Student: The target is the anaerobic ribonucleoside-triphosphate reductase activating protein of a Pseudobdellovibrionaceae bacterium, possibly just one domain.

Target sequence: MRYSDIKIVLQEVPTEISLAFFITGCPLRCPGCHSVREWNGSIGSELSDKVLENFLQKYQIYISCVLFLGGEWYNETLVKHLKKIKELGFKTALYTGLNKKDVPIEILKNLDYLKYGSYQQQLGGLSSSMTNQNLINVHTNESLNKYFLQGGFDDSAERSANQ

Starting binder: QEYDFEFLRALQEAAQDFKETGDKEEFREYMREDFPDFFEEDDDFAKFLEEKFKNEEFLDKLIKIIQALLDDELSKKYDDVTLDFRIIDYY

The two are predicted to dock like this:
């Protein structure tokens, strides 16, 4: 498992401040994908157990969650990392292009948050009202997509007013 | 993608003031006054931060991470981690 970039992100998991790893080698190759550079699994640095632990020690007081942008194609390694992150007291999140049903059960068991659905340029991403993608709290199955629509934090007064 | 030093300091000061006062209109005016072009493009992000600032744990962590980024900038040992507040759409 290799990563091309690391960011602290404020929006991608709306209830968390996340350390995000941009995992390389995505097999899906979605047209118009923002992560085209990450399709090459040979680029980036190795995400070993030691490397992960060093980043978590450095940023532990600043973050509450670790986000993997991809990496489910390295099933055993991802599960190992997710278990370690949970043991260290962080929440876990995955952004995948898979459908929910296709996410391996051992990965899903170790997630607090999951974004699923392939990127389809005509539908847009999580900030689009037409998106096929869904971000969920895995424990409650609650959709968090509302946080991405036109500011993401503006709760409509009409929660169930229609139908 | 990367925030400049002035923006990071302004955001940290605004976050500290908001923690003390809870005044989200003052926060918006402060950030827009100093960084009008940025917030005109990301007005939804400013609203997002206002809602996040109601969470005291989030606010405390944000202040700390900005200080850590400012310290690494000054030390000339720049961290390979950047702060990003834009929505990232993958796959």
């Amino acid at each position: 498992m290799r990563y091309s970039d690391i960011k602290i992100v404020l929006q991608e998991v709306p209830t968390e401040i996340s350390l995000a790893f941009f995992i390389t080698g995505c097999p899906l190759r979605c047209p118009g994908c923002h992560s085209v550079r990450e399709w090459n699994g040979s680029i980036g640095s190795e995400l070993s157990d030691k490397v992960l632990e060093n980043f978590l020690q450095k940023y532990q007081i600043y973050i509450s969650c670790v986000l993997f942008l991809g990496g489910e194609w390295y099933n055993e390694t991802l599960v190992k990392h997710l278990k370690k992150i949970k043991e260290l007291g962080f929440k876990t999140a995955l952004y995948t292009g898979l459908n929910k049903k296709d996410v391996p059960i051992e990965i899903l068991k170790n997630l607090d948050y999951l974004k699923y659905g392939s990127y389809q340029q005509q539908l847009g991403g999580l900030s689009s009202s037409m998106t096929n993608q869904n971000l969920i709290n895995v424990h409650t199955n609650e959709s968090l997509n509302k946080y991405f629509l036109q500011g993401g934090f503006d709760d409509s007064a009409e929660r169930s007013a229609n139908q | 993608q990367e925030y400049d030093f002035e923006f990071l300091r302004a955001l940290q000061e605004a976050a500290q003031d908001f923690k003390e006062t809870g005044d989200k209109e003052e926060f918006r005016e402060y950030m827009r006054e100093d960084f009008p072009d940025f917030f005109e493009e990301d007005d939804d992000f400013a609203k997002f931060l206002e809602e996040k600032f109601k969470n005291e744990e989030f606010l405390d962590k944000l202040i700390k991470i900005i200080q850590a980024l400012l310290d690494d900038e000054l030390s000339k040992k720049y961290d390979d981690v950047t702060l990003d507040f834009r929505i990232i759409d993958y796959y």

Tutor: All structures and binding changes here come from computed predictions, not laboratory measurements.

Student: Take the binder mutations R to E at position 86, Y to P at 90 and Y to F at 91. Does predicted binding retain, exceed or fall short of the starting level?

Tutor: It retains it, so the start remains our working design. In the binder's tail, P90 trades packing on target F22, S35 and L69 for L126. F91 lacks the hydroxyl and loses hydrogen bonds to the target's L69 and G70 backbone, suggesting those are dispensable.

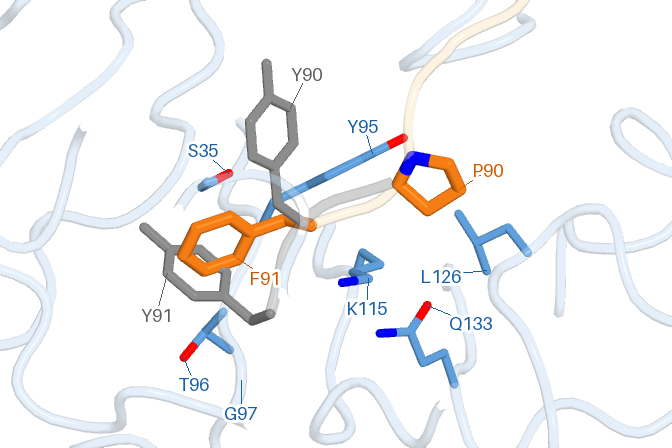
Y to F at 91 and Y to P at 90 near target S35 and L126, with old side chains gray, new ones orange and target residues blue. Dashes in these pictures mark polar contacts in a single prediction; the text counts only contacts that most of the models share.

Student: After E to K at 25, K to R at 61, I to L at 65 and Y to F at 91, does the binder attach better?

Tutor: Yes, it is predicted to, and this becomes the working design. On helix 4, R61 adds hydrogen bonds to the backbone of target Q60 and I63, something arginine's branched tip does well. L65 still meets target I8 and Y62, F91 keeps only Y95, and K25 makes no lasting contact. Arginine plausibly helps, though its effect isn't isolated.

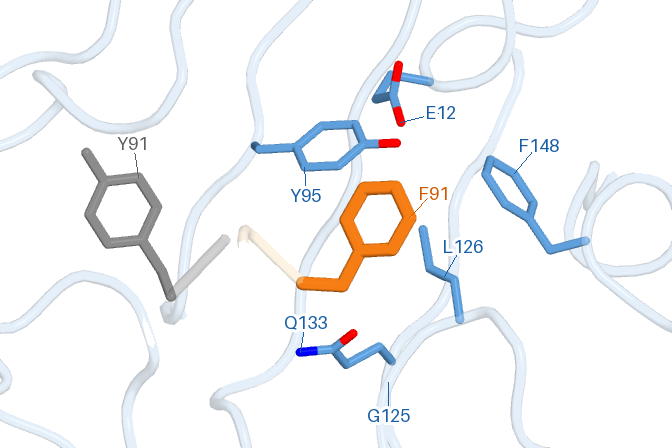
Y to F at 91, with the binders overlaid near target Y95 and Q133.

Student: With F to K at 48, L to K at 65 and L to V at 83, is it a stronger or weaker binder?

Tutor: Far weaker, the prediction says, with no reliable binding arrangement. The original side chains, from helix 3, helix 4 and the strand, cover a greasy patch around target I8 and L10. Putting charges there while shortening residue 83 probably spoils that fit.

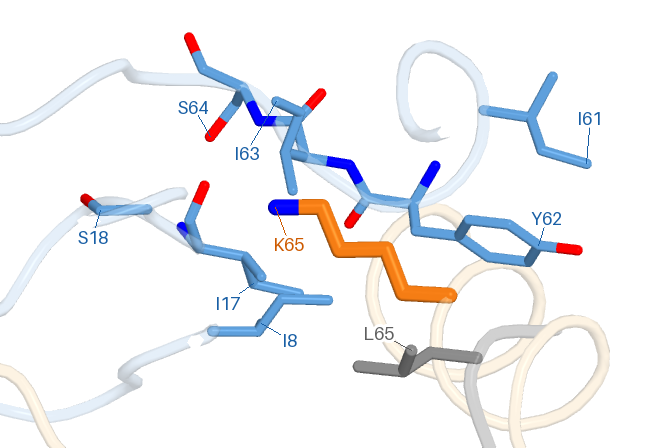
L to K at 65, overlaid beside target I8 and Y62.

Student: How does binding compare after F to V at 58, V to R at 81 and I to Y at 87?

Tutor: It is predicted to hold, and the working design stays. V58, on helix 4, keeps target I17 but loses L10, while loop residues R81 and Y87 lose steady contact. The binder shifts and helix 3 picks up target Y147, perhaps compensating.

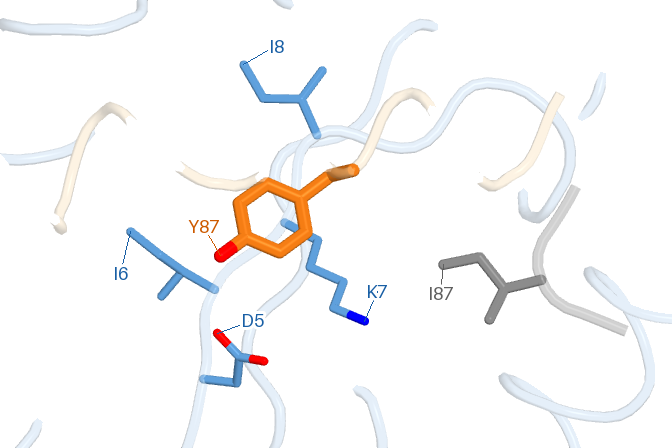
I to Y at 87, with the binders overlaid near target K7 and I8.

Student: Does attachment improve with F to G at 48, E to A at 50 and I to A at 87?

Tutor: No, it is modelled about as before, so none is kept. G48 gives up the ring's packing on target L10, Q11, P14 and F153, A87 only grazes E12, and position 50 stays clear. The binder resettles, so this ring seems expendable when other contacts can form.

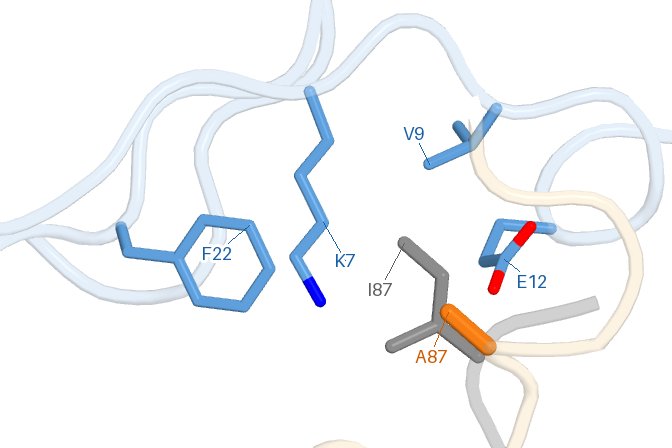
I to A at 87 beside target V9, E12 and F22.

Student: Would K to Q at 52, R to D at 86 and I to K at 87 strengthen or weaken binding?

Tutor: Strengthen it, by prediction, and all are carried forward. As the binder shifts, K87 leaves target V9, E12 and F22 to lie against Q11 and hydrogen-bond to the F148 backbone. Lysine's long stem and charged tip suit both jobs. Q52, on helix 3, moves its hydrogen bonding to target T15, while D86 hardly makes contact.

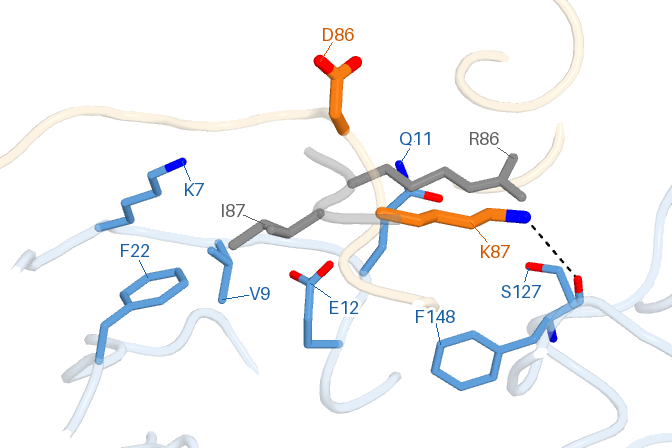
I to K at 87 and R to D at 86 near target Q11, E12 and F148.

Student: Does a variant with E to N at 51, L to M at 65 and K to H at 87 match the working design?

Tutor: It falls short in the prediction. Position 51 had little contact to lose, but M65 drops target I8, and H87 packs on F148 without the backbone hydrogen bond. Histidine may lack the reach.

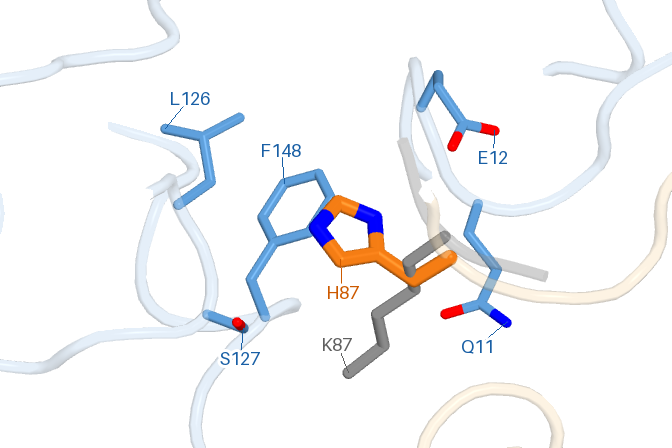
K to H at 87 beside target Q11 and F148.

Student: Does the binder attach better after F to V at 58, L to Y at 62 and L to H at 83?

Tutor: No, less well, as modelled. V58 only brushes the target's T15 to I17 stretch, although binder Y62 adds I17. H83 trades packing on target L10 for a hydrogen bond to Y59, and binder D84 loses its backbone pairing with I8. A polar ring may sit poorly on this hydrophobic strand.

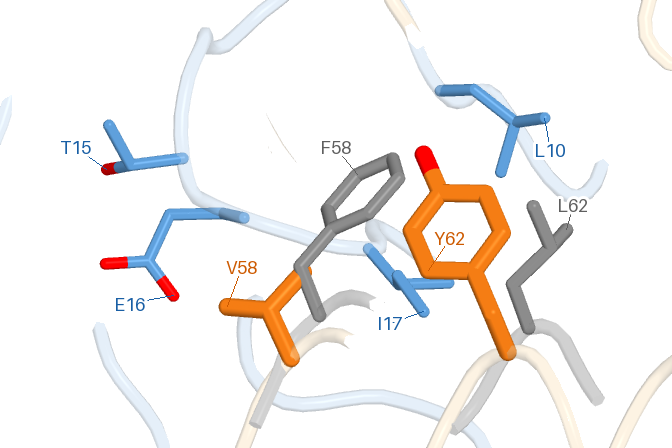
F to V at 58 and L to Y at 62 near target L10, T15 and I17.

Student: Stronger or weaker with Q to L at 16, L to D at 62, D to N at 84 and Y to N at 90?

Tutor: Much weaker is the prediction, and no dependable complex emerges. Binder L62 covered target L10, D84 formed a salt bridge with K7, Y90 lay against H34 and Y119, and Q16 made no steady contact. Burying an acid and removing the bridge are both plausible causes.

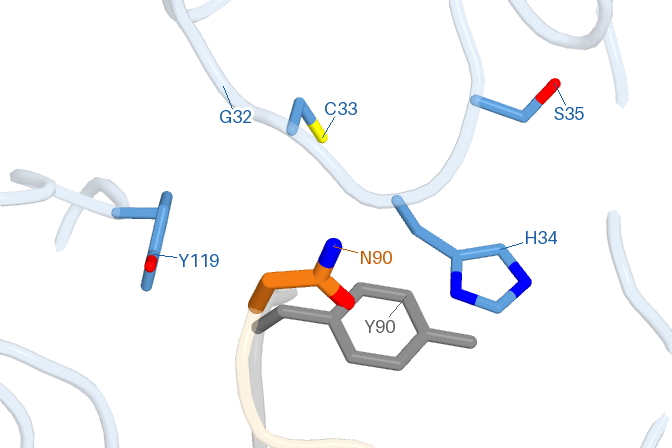
Y to N at 90 near target H34 and Y119.

Student: Where does binding stand after E to Y at 51, K to Y at 64 and V to I at 81?

Tutor: Below the working design, by computation. Y51 gains packing on target Y147 and F153, and Y64 keeps Y62, but I81 loses K7, L19 and F55. The larger side chain may fit less snugly, though the contacts don't settle it.

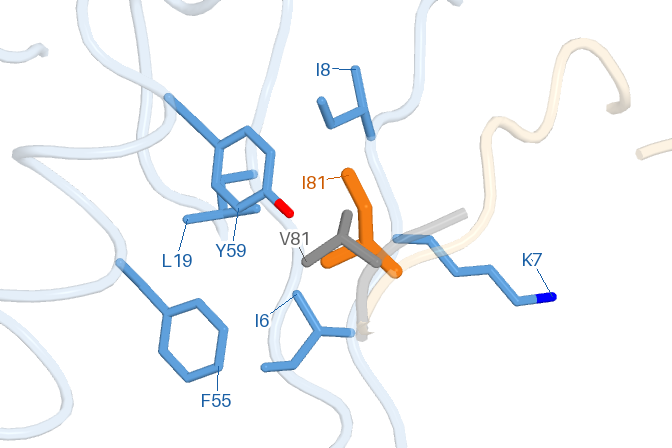
V to I at 81 among target I6, I8, F55 and Y59.

Student: Is attachment better with L to F at 65, F to I at 85 and Y to N at 90?

Tutor: Yes, it is expected to be, giving a new working design. F65 adds target Y59 to I8 and Y62, a natural setting for an aromatic ring, and binder Y78 gains contact with target Y62. I85 keeps its backbone bond to target Q11, and N90 adds one to H34. Evidently N90 is tolerable, pointing to its companions in the previous variant that carried it.

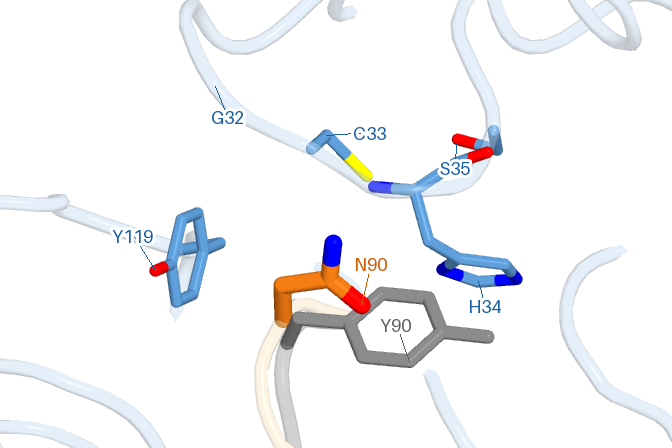
Y to N at 90 beside target C33, H34 and Y119.

Student: Would R to M at 61, F to I at 65 and Y to R at 78 make a stronger or weaker binder?

Tutor: A far weaker one, as predicted. M61 cannot donate arginine's hydrogen bonds to the target backbone. R78, on helix 5, loses the tyrosine's hold on target K58, Y59 and Y62. I65 keeps the same partners, so I suspect the other mutations more.

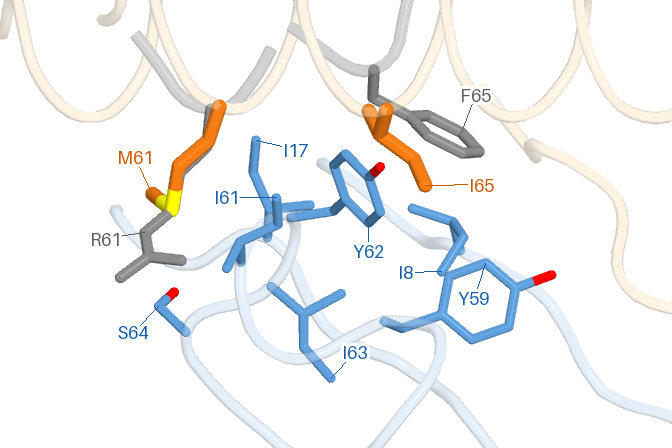
R to M at 61 and F to I at 65 near target I8, Y62 and I63.

Student: Do K to R at 87, I to L at 88 and F to Q at 91 retain the binding?

Tutor: They do in the prediction, without displacing the working design. R87 keeps the bond to target F148 and adds others, L88 still covers E12 and F22, and Q91 hydrogen-bonds to H34. New polar contacts may merely replace bonds to water.

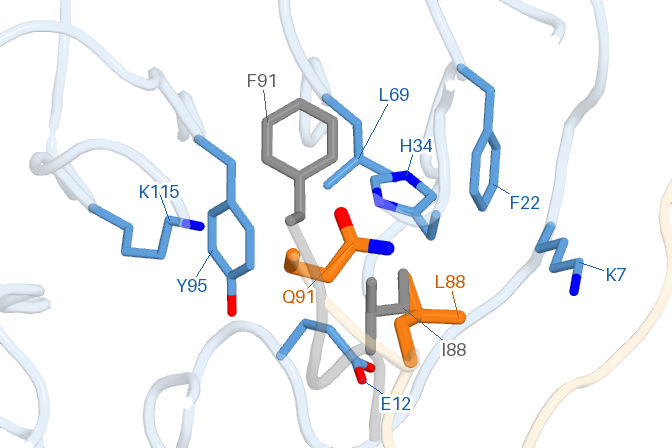
F to Q at 91 and I to L at 88 near target F22, H34 and Y95.

Student: Does it attach better after K to I at 47, L to F at 83 and D to R at 89?

Tutor: No, predicted binding is similar, so nothing is adopted. I47 loses a salt bridge to target D155, and R89 loses bonds to G125 and S127, suggesting neither site is essential. F83 preserves nonpolar packing on target I8 and L10.

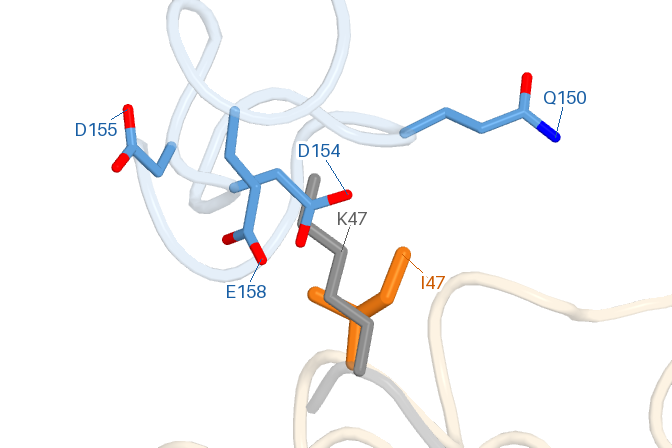
K to I at 47 near target D155.

Student: Stronger or weaker after E to N at 29, F to A at 45 and F to Y at 48?

Tutor: Stronger, as computed, and this becomes the working design. Y48 keeps packing on target L10 and Q11, adds P14 and Y147, and hydrogen-bonds to the L10 and T15 backbone. A45 gives up most of its contact, perhaps making room, and N29 stays off the interface. The hydroxyl is a plausible but unproven contributor.

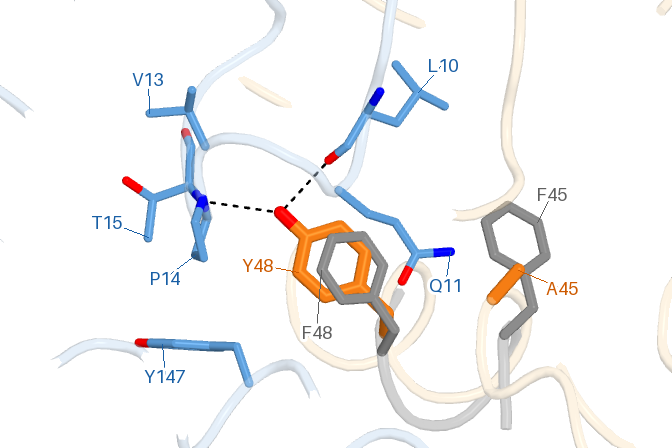
F to Y at 48 and F to A at 45 near target L10, Q11 and T15.

Student: How does binding compare with D to K at 43, K to L at 47 and E to N at 51?

Tutor: It is predicted to stay level, and the working design stands. L47 moves from target F153 to G151, while positions 43 and 51 have little contact either way. This edge of helix 3 seems permissive.

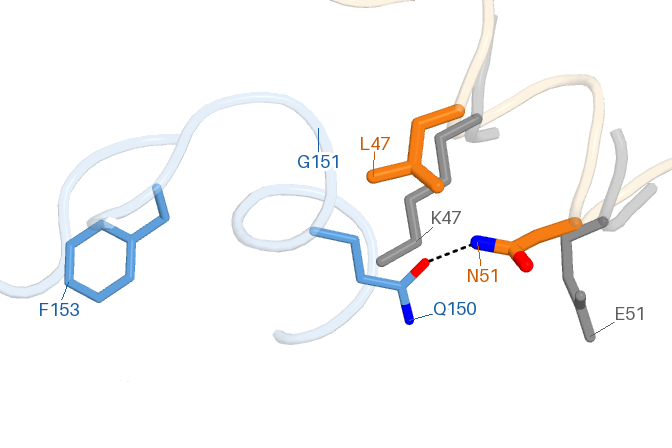
K to L at 47 and E to N at 51 near target G151 and F153.

Student: Does attachment improve with E to D at 41, F to P at 58 and F to H at 91?

Tutor: No, it is predicted to decline. D41 makes no steady contact, and H91 keeps most of its partners. P58 loses target T15 and E16, the binder shifts, and Y48 lets go of target L10. Proline, lacking a backbone NH, may unsettle helix 4.

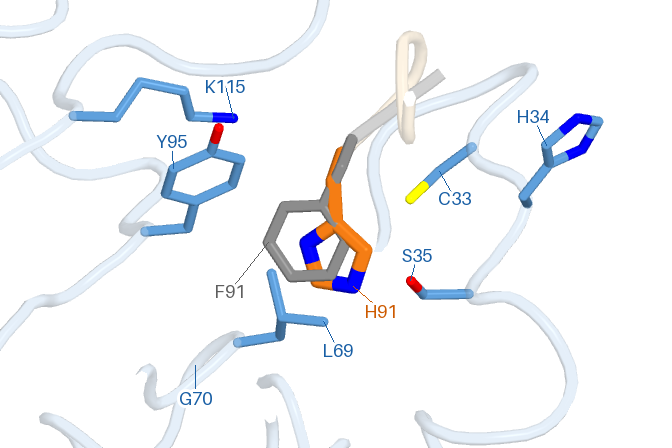
F to H at 91 near target S35, L69 and Y95.

Student: Would R to E at 32, R to V at 61 and L to Y at 83 give a stronger or weaker binder?

Tutor: Far weaker, by prediction. Position 32 stays off the interface, but V61 loses the hydrogen bond to target I63, and both Y83 and binder L62 lose target L10. Since phenylalanine was tolerated at 83, the hydroxyl or the missing arginine is likelier to matter than ring size.

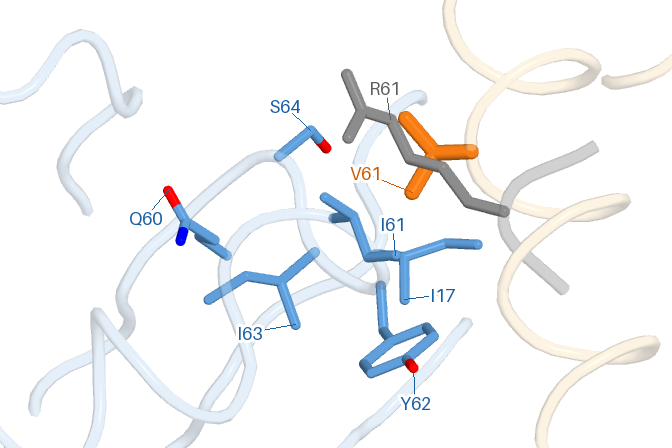
R to V at 61 beside target Y62, I63 and S64.

Student: Which design comes out best overall?

Tutor: The one that introduced N29, A45 and Y48 on top of the mutations already kept. It is predicted to bind far better than the start, with a confidently modelled interface.

Final binder: QEYDFEFLRALQEAAQDFKETGDKKEFRNYMREDFPDFFEEDDDAAKYLEEQFKNEEFLDRLIKFIQALLDDELSKKYDDVTLDIDKIDNF

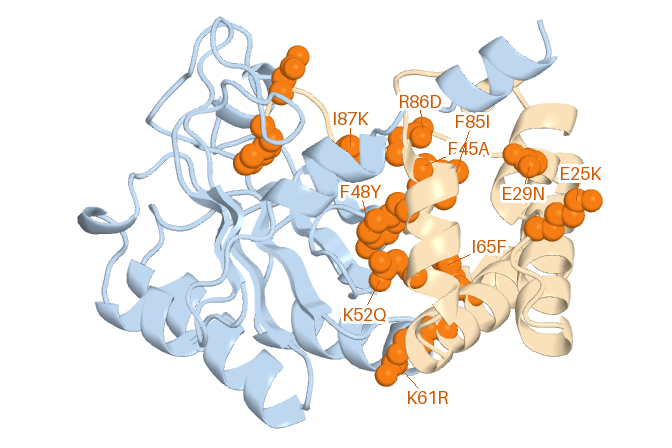
The whole final complex, with the target pale blue, the binder pale orange and side chains that differ from the start as orange spheres.

Student: What does this target want from a binder?

Tutor: Mutations always came in groups, so individual roles are inferences. The predictions favor a binder strand at 82 to 84 paired with target I6 and I8, with D84 facing K7. Target I8, L10, Y59 and Y62 want nonpolar cover from binder L62, F65, V81 and leucine or phenylalanine at 83, joined by Y78. Binder F58 covers target T15 to I17.

Around that core, they favor side chains that both pack and hydrogen-bond to the target backbone: binder Y48, R61 and lysine or arginine at 87. The tail tolerates more variety, with I88, N90 and F91 settling around target H34.

They disfavor charges at binder positions 48, 62 and 65, polar rings at 83, proline at 58, and giving up R61 or Y78.